The target is a TfoX/Sxy family protein from Gammaproteobacteria.

Target sequence: MKLRDMKGLGPKTEQQLMAIGIQSPEDLKRIGAVPVFLQLQRTRGTAVSLNFLYALVGAIENKSWQEIAKTEKSRLIQELEGYKEFANHNQDGDSHFTW

Starting nanobody, numbered sequentially along the chain: QVQLVESGGGLVQAGGSLRLSCAVSGRTSFIFSVGWFRQAPGKEREFVATIIWIIGRTLYADSVKGRFTISRDTAKNMVFLQMNSLKIEDTALYYCAVALIGSPGGATEPSDYDYWGQGTQVTVSS

Predicted complex (target, then binder):
């Protein structure tokens, strides 16, 4: 099964995932949707909306992004904020991270 | 914050082998990838190899494929570069580098990496 065959994903998203070293559904599942979304958010041409995060979660869980948005939004926002808080606390005067 | 310490550099004959180590400390649960770069005198810092921390997927520069192997030990927070069949052209200062989750993609450019070690010198003699 290819990344593009996962529910809600297609060839464009597959190409974006492969560009950051994610080559299979198993890779995506092991890393997790939130870290992958954050990694893609910083690349040009990558969708940055929360709908894209919901699509990645839906691909892993075999659910529509609309269902994920209705049922999992608060949990996903909390997880996103955890990563952003860590990145901000690790700034030492160099602004490599802007989330 | 993440800190990096390279070791294992030195002088070696062409055709020989050397193993570099990179000790990674700090908040390692936020690492996306760890890479090796090198810089020879008068040249720009160039990509050597990278490994995605969680899944262990590797990527190599064409000039080192088949000769170098990057690996990691997630329990010890160590990354290694096994360098075999060394050539005079491999002489350089070798750096390890960490990209945090949410860093720019690409993995092969120095600007993709957030934290850098001080480097370890590798010198290959004829």
């Amino acid at each position: 099964m290819k990344l593009r065959d996962m529910k809600g994903l297609g060839p464009k998203t597959e190409q974006q995932l492969m560009a950051i070293g994610i080559q299979s559904p198993e890779d995506l599942k092991r890393i997790g949707a939130v870290p992958v979304f954050l990694q893609l958010q910083r690349t040009r041409g990558t969708a940055v909306s929360l709908n894209f995060l919901y699509a990645l979660v839906g691909a892993i869980e075999n659910k529509s992004w609309q269902e994920i948005a209705k049922t999992e939004k608060s949990r996903l926002i909390q997880e996103l904020e955890g990563y952003k808080e860590f990145a901000n606390h690790n700034q030492d005067g160099d602004s490599h991270f802007t989330w | 914050q993440v800190q990096l310490v390279e070791s294992g550099g030195g002088l070696v004959q062409a055709g020989g082998s050397l193993r570099l180590s990179c000790a990674v400390s700090g908040r390692t649960s936020f690492i996306f990838s760890v890479g090796w770069f090198r810089q020879a005198p008068g040249k720009e810092r160039e990509f050597v190899a990278t490994i995605i921390w969680i899944i262990g997927r590797t990527l190599y520069a064409d000039s080192v494929k088949g000769r170098f192997t990057i690996s990691r030990d997630t329990a010890k927070n160590m990354v290694f570069l096994q360098m075999n069949s060394l050539k005079i052209e491999d002489t350089a200062l070798y750096y390890c580098a960490v990209a945090l989750i949410g860093s720019p993609g690409g993995a092969t450019e120095p600007s993709d990496y957030d934290y850098w070690g001080q480097g370890t010198q590798v010198t290959v003699s004829s």

Every structure here, and every gain, loss or lack of change, is computed rather than measured.

Step 1. The binder's Ile55, in CDR2, rests against target Asp27, Arg30 and Ile31. Is complex formation favoured or disfavoured by Ile55Tyr?

Result: Strongly disfavoured, the prediction says, and no reliable binding pose emerges. The aromatic ring may be too bulky to lie against this target helix.

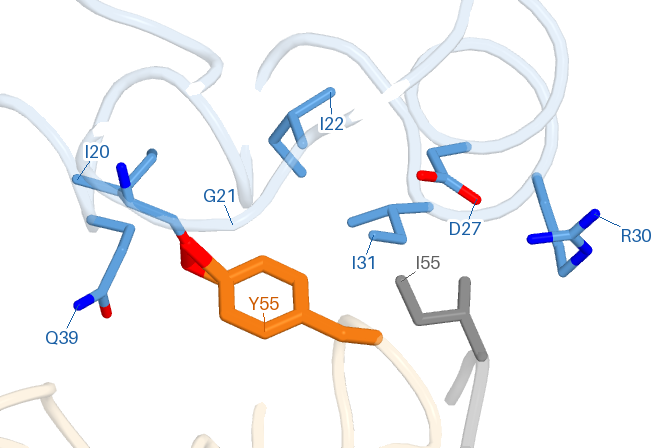
Ile55Tyr, with the old side chain in gray, the new one in orange, and target residues including Asp27, Arg30 and Ile31 in blue. The close-ups each come from a single predicted structure, whose polar contacts are dashed; only those that persist from model to model count as bonds in the text.

Step 2. Phe32, in CDR1, touches target Gln39. Does Phe32Arg confer improved recognition of the target?

Result: No, predicted recognition worsens sharply, and the binder cannot be placed with confidence. A charged group is probably unwelcome near the target's hydrophobic Ile20 and Ile31.

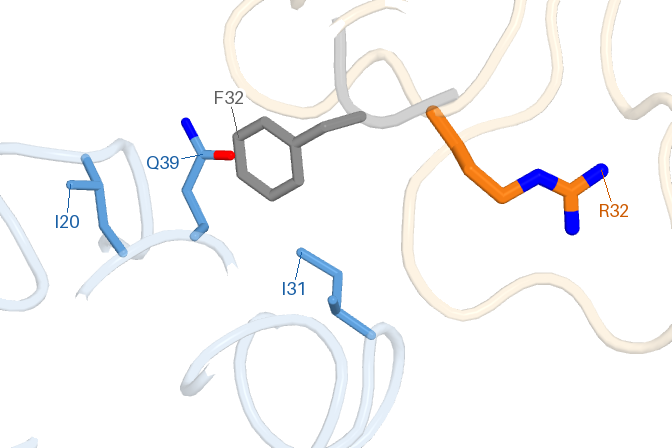
Phe32Arg beside target Ile20, Ile31 and Gln39.

Step 3. Phe30, in CDR1, lies against target Tyr83 and Phe86. Does Phe30Ser give better affinity than the running best, still the starting design?

Result: No, predicted affinity is poorer, and the pose is uncertain. A small, polar serine presumably cannot replace the packing between aromatic rings.

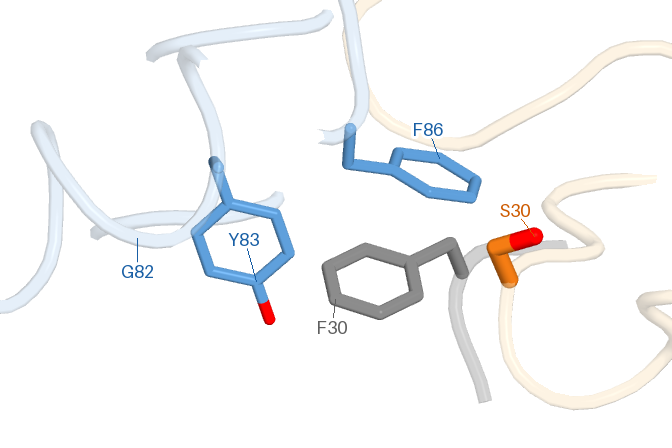
Phe30Ser near target Tyr83 and Phe86.

Step 4. While the binder's Phe30 meets those two target rings, Asp114 in CDR3 has no lasting contact. Is complex formation favoured or disfavoured by Phe30Glu + Asp114Arg?

Result: Disfavoured in the model. Glu30 keeps target Phe86 but loses Tyr83, and Arg114 only grazes target Phe97. CDR2 also gives up contacts with target Gly21 and Ile31. Losing the ring is again a plausible cause, though neither mutation is tested alone.

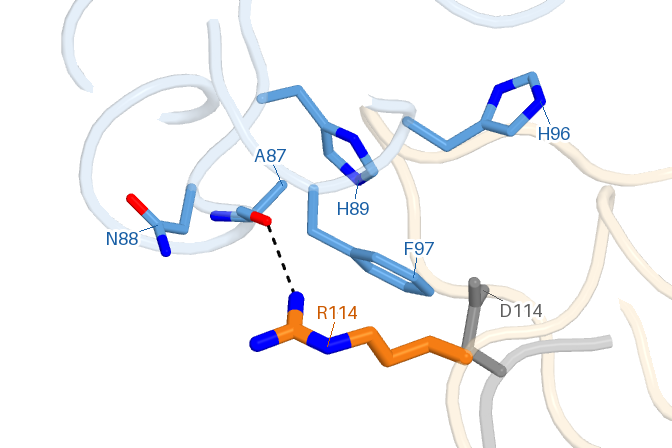
Asp114Arg near target His89, His96 and Phe97.

Step 5. Arg57, in CDR2, forms a salt bridge with target Asp27, lies along Gln23, and hydrogen-bonds to Gln23 and the Gly21 backbone. Gly106, in CDR3, has no steady partner. Does Arg57Leu + Gly106Leu improve recognition?

Result: No, predicted recognition is far worse, with no dependable pose. Leucine cannot make arginine's polar bonds, and replacing glycine may strain CDR3; either could be responsible.

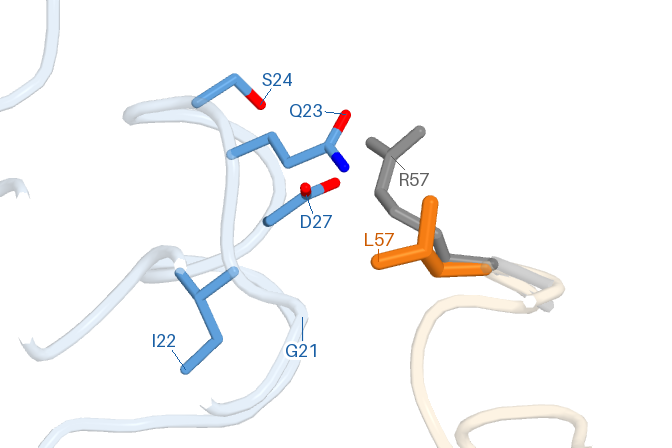
Arg57Leu laid onto the earlier design's pose, near target Gly21, Gln23 and Asp27.

Step 6. Ser103, in CDR3, hydrogen-bonds through its backbone to target Gln39. Does Ser103Asp give better affinity than the running best has?

Result: No, computed affinity is much poorer, and no convincing complex forms. Even where the backbone makes the bond, the side chain can matter: aspartate may be costly to pull out of water here.

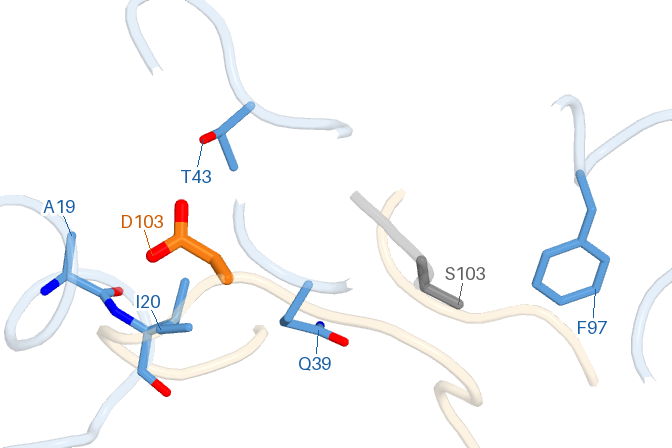
Ser103Asp overlaid on the earlier pose, near target Ala19, Ile20 and Gln39.

Step 7. Ile101, in CDR3, nestles among target Pro35, Leu38 and Tyr83. Is complex formation favoured or disfavoured by Ile101Lys?

Result: It is predicted to be heavily disfavoured, and the binder finds no settled position. The likely problem is burying a charge in a hydrophobic patch.

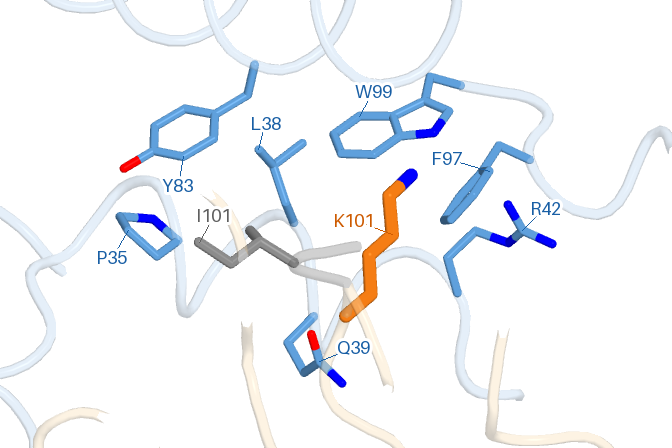
Ile101Lys overlaid on the earlier pose, among target Pro35, Leu38 and Tyr83.

Step 8. The binder's Arg57 still bonds to target Gly21, Gln23 and Asp27. Does Arg57Tyr confer improved recognition?

Result: No, modelled recognition falls steeply, leaving no trustworthy pose. Tyrosine can donate a hydrogen bond, but this site seems to prefer arginine's positive charge and flexible reach.

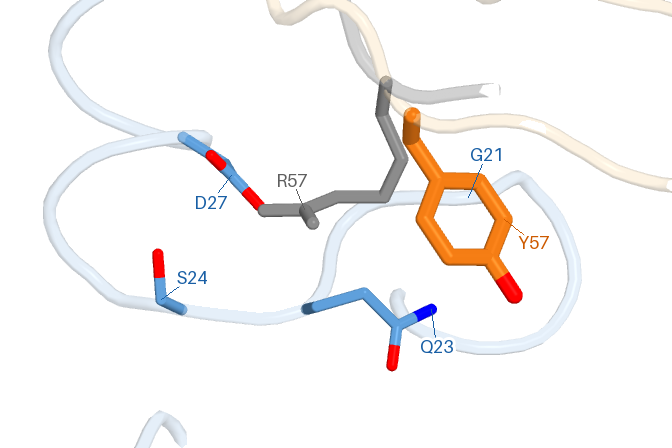
Arg57Tyr facing target Gly21, Gln23 and Asp27.

Step 9. Ile54, in CDR2, touches target Arg30 and Ile31, and its backbone hydrogen-bonds to that arginine. Does Ile54Lys give better affinity than the running best has?

Result: Yes, predicted affinity is better, and Lys54 is carried forward. It keeps only the contact with target Ile31, while the binder's Tyr115 now reaches target Asn90. Lysine may suit a partly exposed site, with its stem packed and its tip in water, but the contacts do not clearly explain the gain.

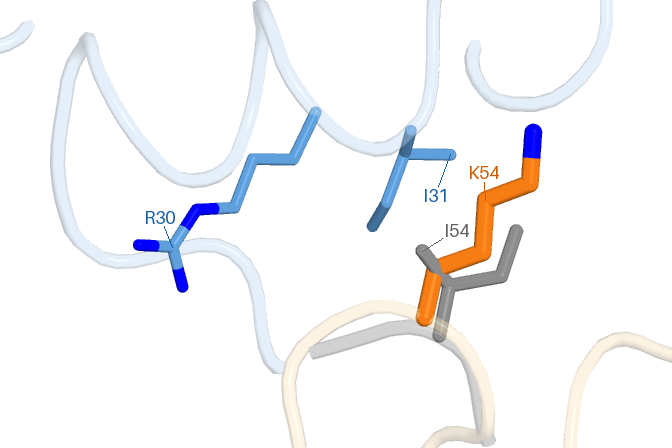
Ile54Lys beside target Arg30 and Ile31.

Step 10. In the new running best, Ile101 still sits on target Pro35, Leu38 and Tyr83. Is complex formation favoured or disfavoured by Ile101Leu?

Result: Strongly disfavoured, as computed. The pose shifts, and Leu101 holds target Pro35 and Tyr83 but loses Leu38. The binder's Arg27 leaves target Phe86, and CDR2 trades some contacts for others. Leucine is similarly hydrophobic, so its different branching probably fits poorly in this setting.

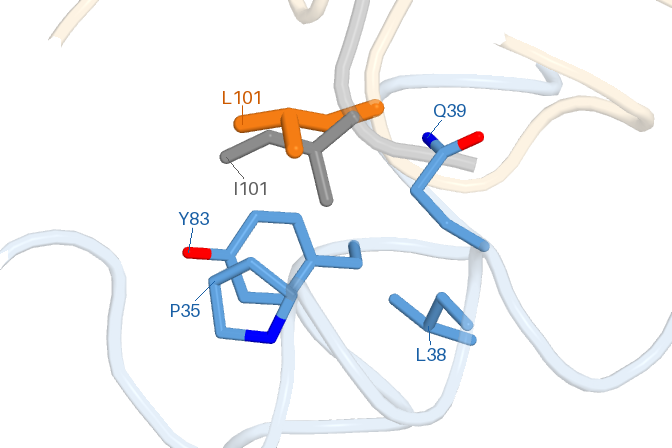
Ile101Leu among target Pro35, Leu38, Gln39 and Tyr83.

Step 11. Back in CDR1, Phe32 leans on target Gln39. Does Phe32Trp confer improved recognition of the target?

Result: Yes, predicted recognition improves, and Trp32 joins Lys54 in the running best. It keeps target Gln39 and adds Ile20 and Ile31. The larger ring appears to cover hydrophobic surface that phenylalanine misses, which also fits arginine's poor showing here.

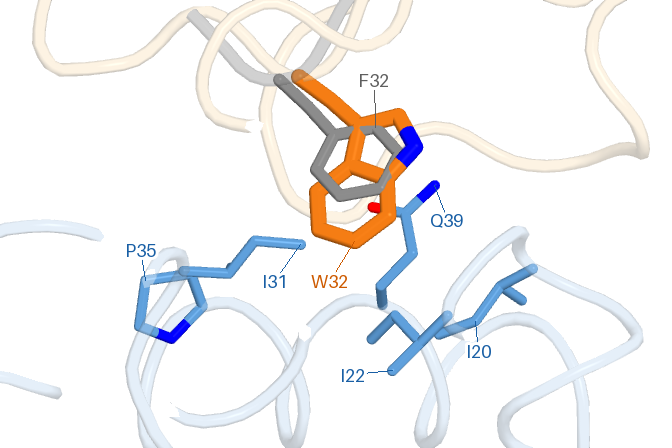
Phe32Trp with target Ile20, Ile31 and Gln39.

Step 12. Tyr115, in CDR3, now touches target Asn90 and hydrogen-bonds to it. Does Tyr115Arg give better affinity than the running best has?

Result: No, predicted affinity is about equal, so tyrosine stays. Arg115 touches target Asn90 without the hydrogen bond. The binder's Val2 and Trp32 gain contact with target Phe86 and Pro35 respectively, while its Gly102 loses a bond to target Gln39. These changes may simply cancel.

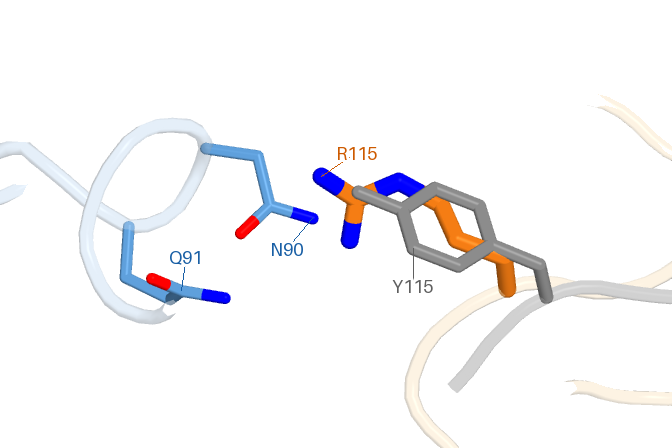
Tyr115Arg next to target Asn90 and Gln91.

Step 13. The binder's Arg57 retains its salt bridge to target Asp27 and its bonds to Gly21 and Gln23. Is complex formation favoured or disfavoured by Arg57Thr?

Result: Disfavoured, according to the prediction. Thr57 touches target Gly21 and bonds to its backbone, but loses Gln23 and Asp27. Threonine is uncharged and probably too short to span this polar patch.

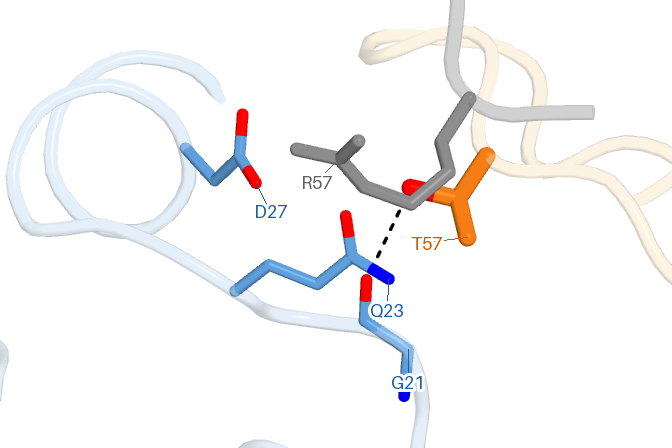
Arg57Thr near target Gly21, Gln23 and Asp27.

Step 14. In CDR3, Ile101 contacts target Pro35, Leu38 and Tyr83, while Asp112 has no stable contact. Does Ile101Leu + Asp112Gly confer improved recognition?

Result: Yes, modelled recognition improves, and both mutations are kept. The pose shifts, and Leu101 holds the old partners while adding target Gln39 and Trp99. The binder's Trp32 gains target Ile22 and Val36, plus a hydrogen bond to the Ile20 backbone. In exchange, the binder's Arg27 and Leu100 leave target Phe86, and its Arg57 loses the bond to target Gly21.

Leucine alone fares badly in step 10, but here it has both Trp32 and Gly112 for company. Gly112 makes no steady target contact, yet it may loosen the loop, or Trp32 may support the shifted pose. No single mutation can take the credit.

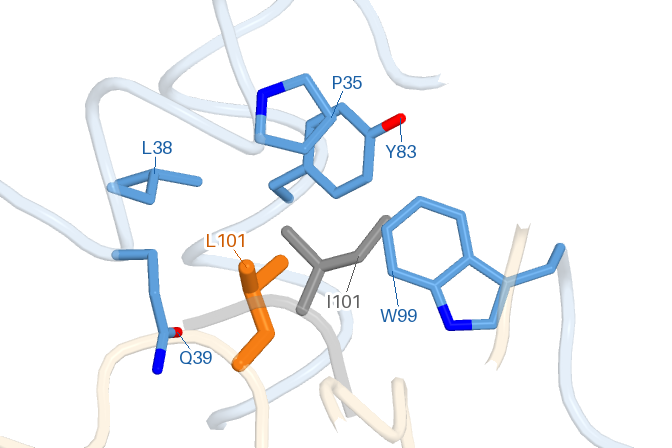
Ile101Leu with target Pro35, Leu38, Gln39, Tyr83 and Trp99.

Step 15. Ile52, in CDR2, lies over target Gly21. Does Ile52Thr give better affinity than the running best has?

Result: No, expected affinity is far poorer, and the pose becomes unreliable. Glycine leaves the target's backbone exposed, and the smaller, more polar threonine probably covers it less well.

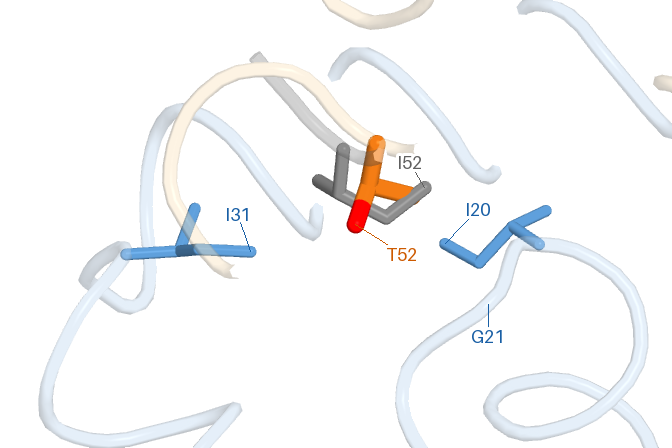
Ile52Thr near target Ile20, Gly21 and Ile31.

Step 16. In the running best, Tyr115 no longer has a steady contact with the target. Is complex formation now favoured or disfavoured by Tyr115Arg?

Result: Strongly disfavoured in the prediction. Arg115 reaches target Asn90, but the binder takes a different pose. That contact does not explain the loss, but comparison with step 12 shows that a mutation neutral in one design can be costly in another.

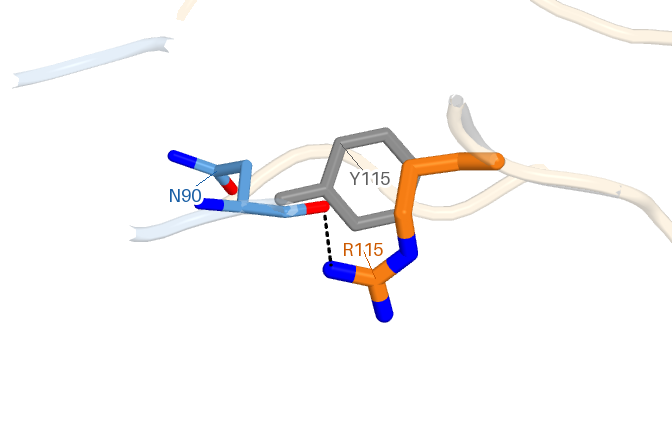
Tyr115Arg beside target Asn90, with the old binder laid onto the new pose.

The overall best design comes from step 14 and carries Phe32Trp + Ile54Lys + Ile101Leu + Asp112Gly. It is predicted to bind far better than the starting nanobody, and its interface is modelled with confidence.

Final sequence: QVQLVESGGGLVQAGGSLRLSCAVSGRTSFIWSVGWFRQAPGKEREFVATIIWKIGRTLYADSVKGRFTISRDTAKNMVFLQMNSLKIEDTALYYCAVALLGSPGGATEPSGYDYWGQGTQVTVSS

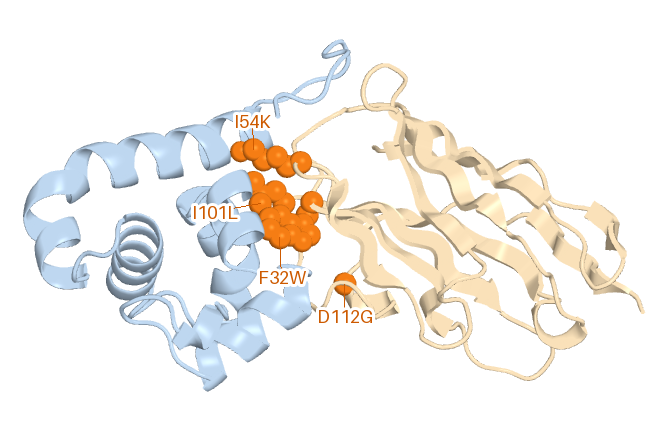
The whole final complex, with the target in pale blue, the binder in pale orange, and side chains that differ from the start as orange spheres.

For this target, the predictions favour a well-fitted hydrophobic centre. Binder position 32 does best with a large aromatic, tryptophan, spread across target Ile20, Ile22, Ile31, Val36 and Gln39. Position 101 calls for a branched hydrophobic side chain against target Pro35, Leu38 and Tyr83, with leucine favoured only in the design that also has Trp32 and Gly112. The binder's Phe30 supplies a ring for target Tyr83, Phe86 and Trp99, while the backbone of its Gly102 and Ser103 bonds to target Gln39.

In CDR2, the predictions favour isoleucine at 52 over target Gly21, isoleucine at 55 along the helix bearing target Arg30, and lysine over isoleucine at 54. Position 57 is best served by the long, positive arginine, which pairs with target Asp27.

They argue against a charge like those tried at binder positions 32, 101 and 103, loss of the ring at 30, a small polar residue at 52, a bulky ring at 55, and an uncharged residue at 57. Arginine at 115 is neutral at best, and any mutation deserves a fresh look once its neighbours or the pose have changed.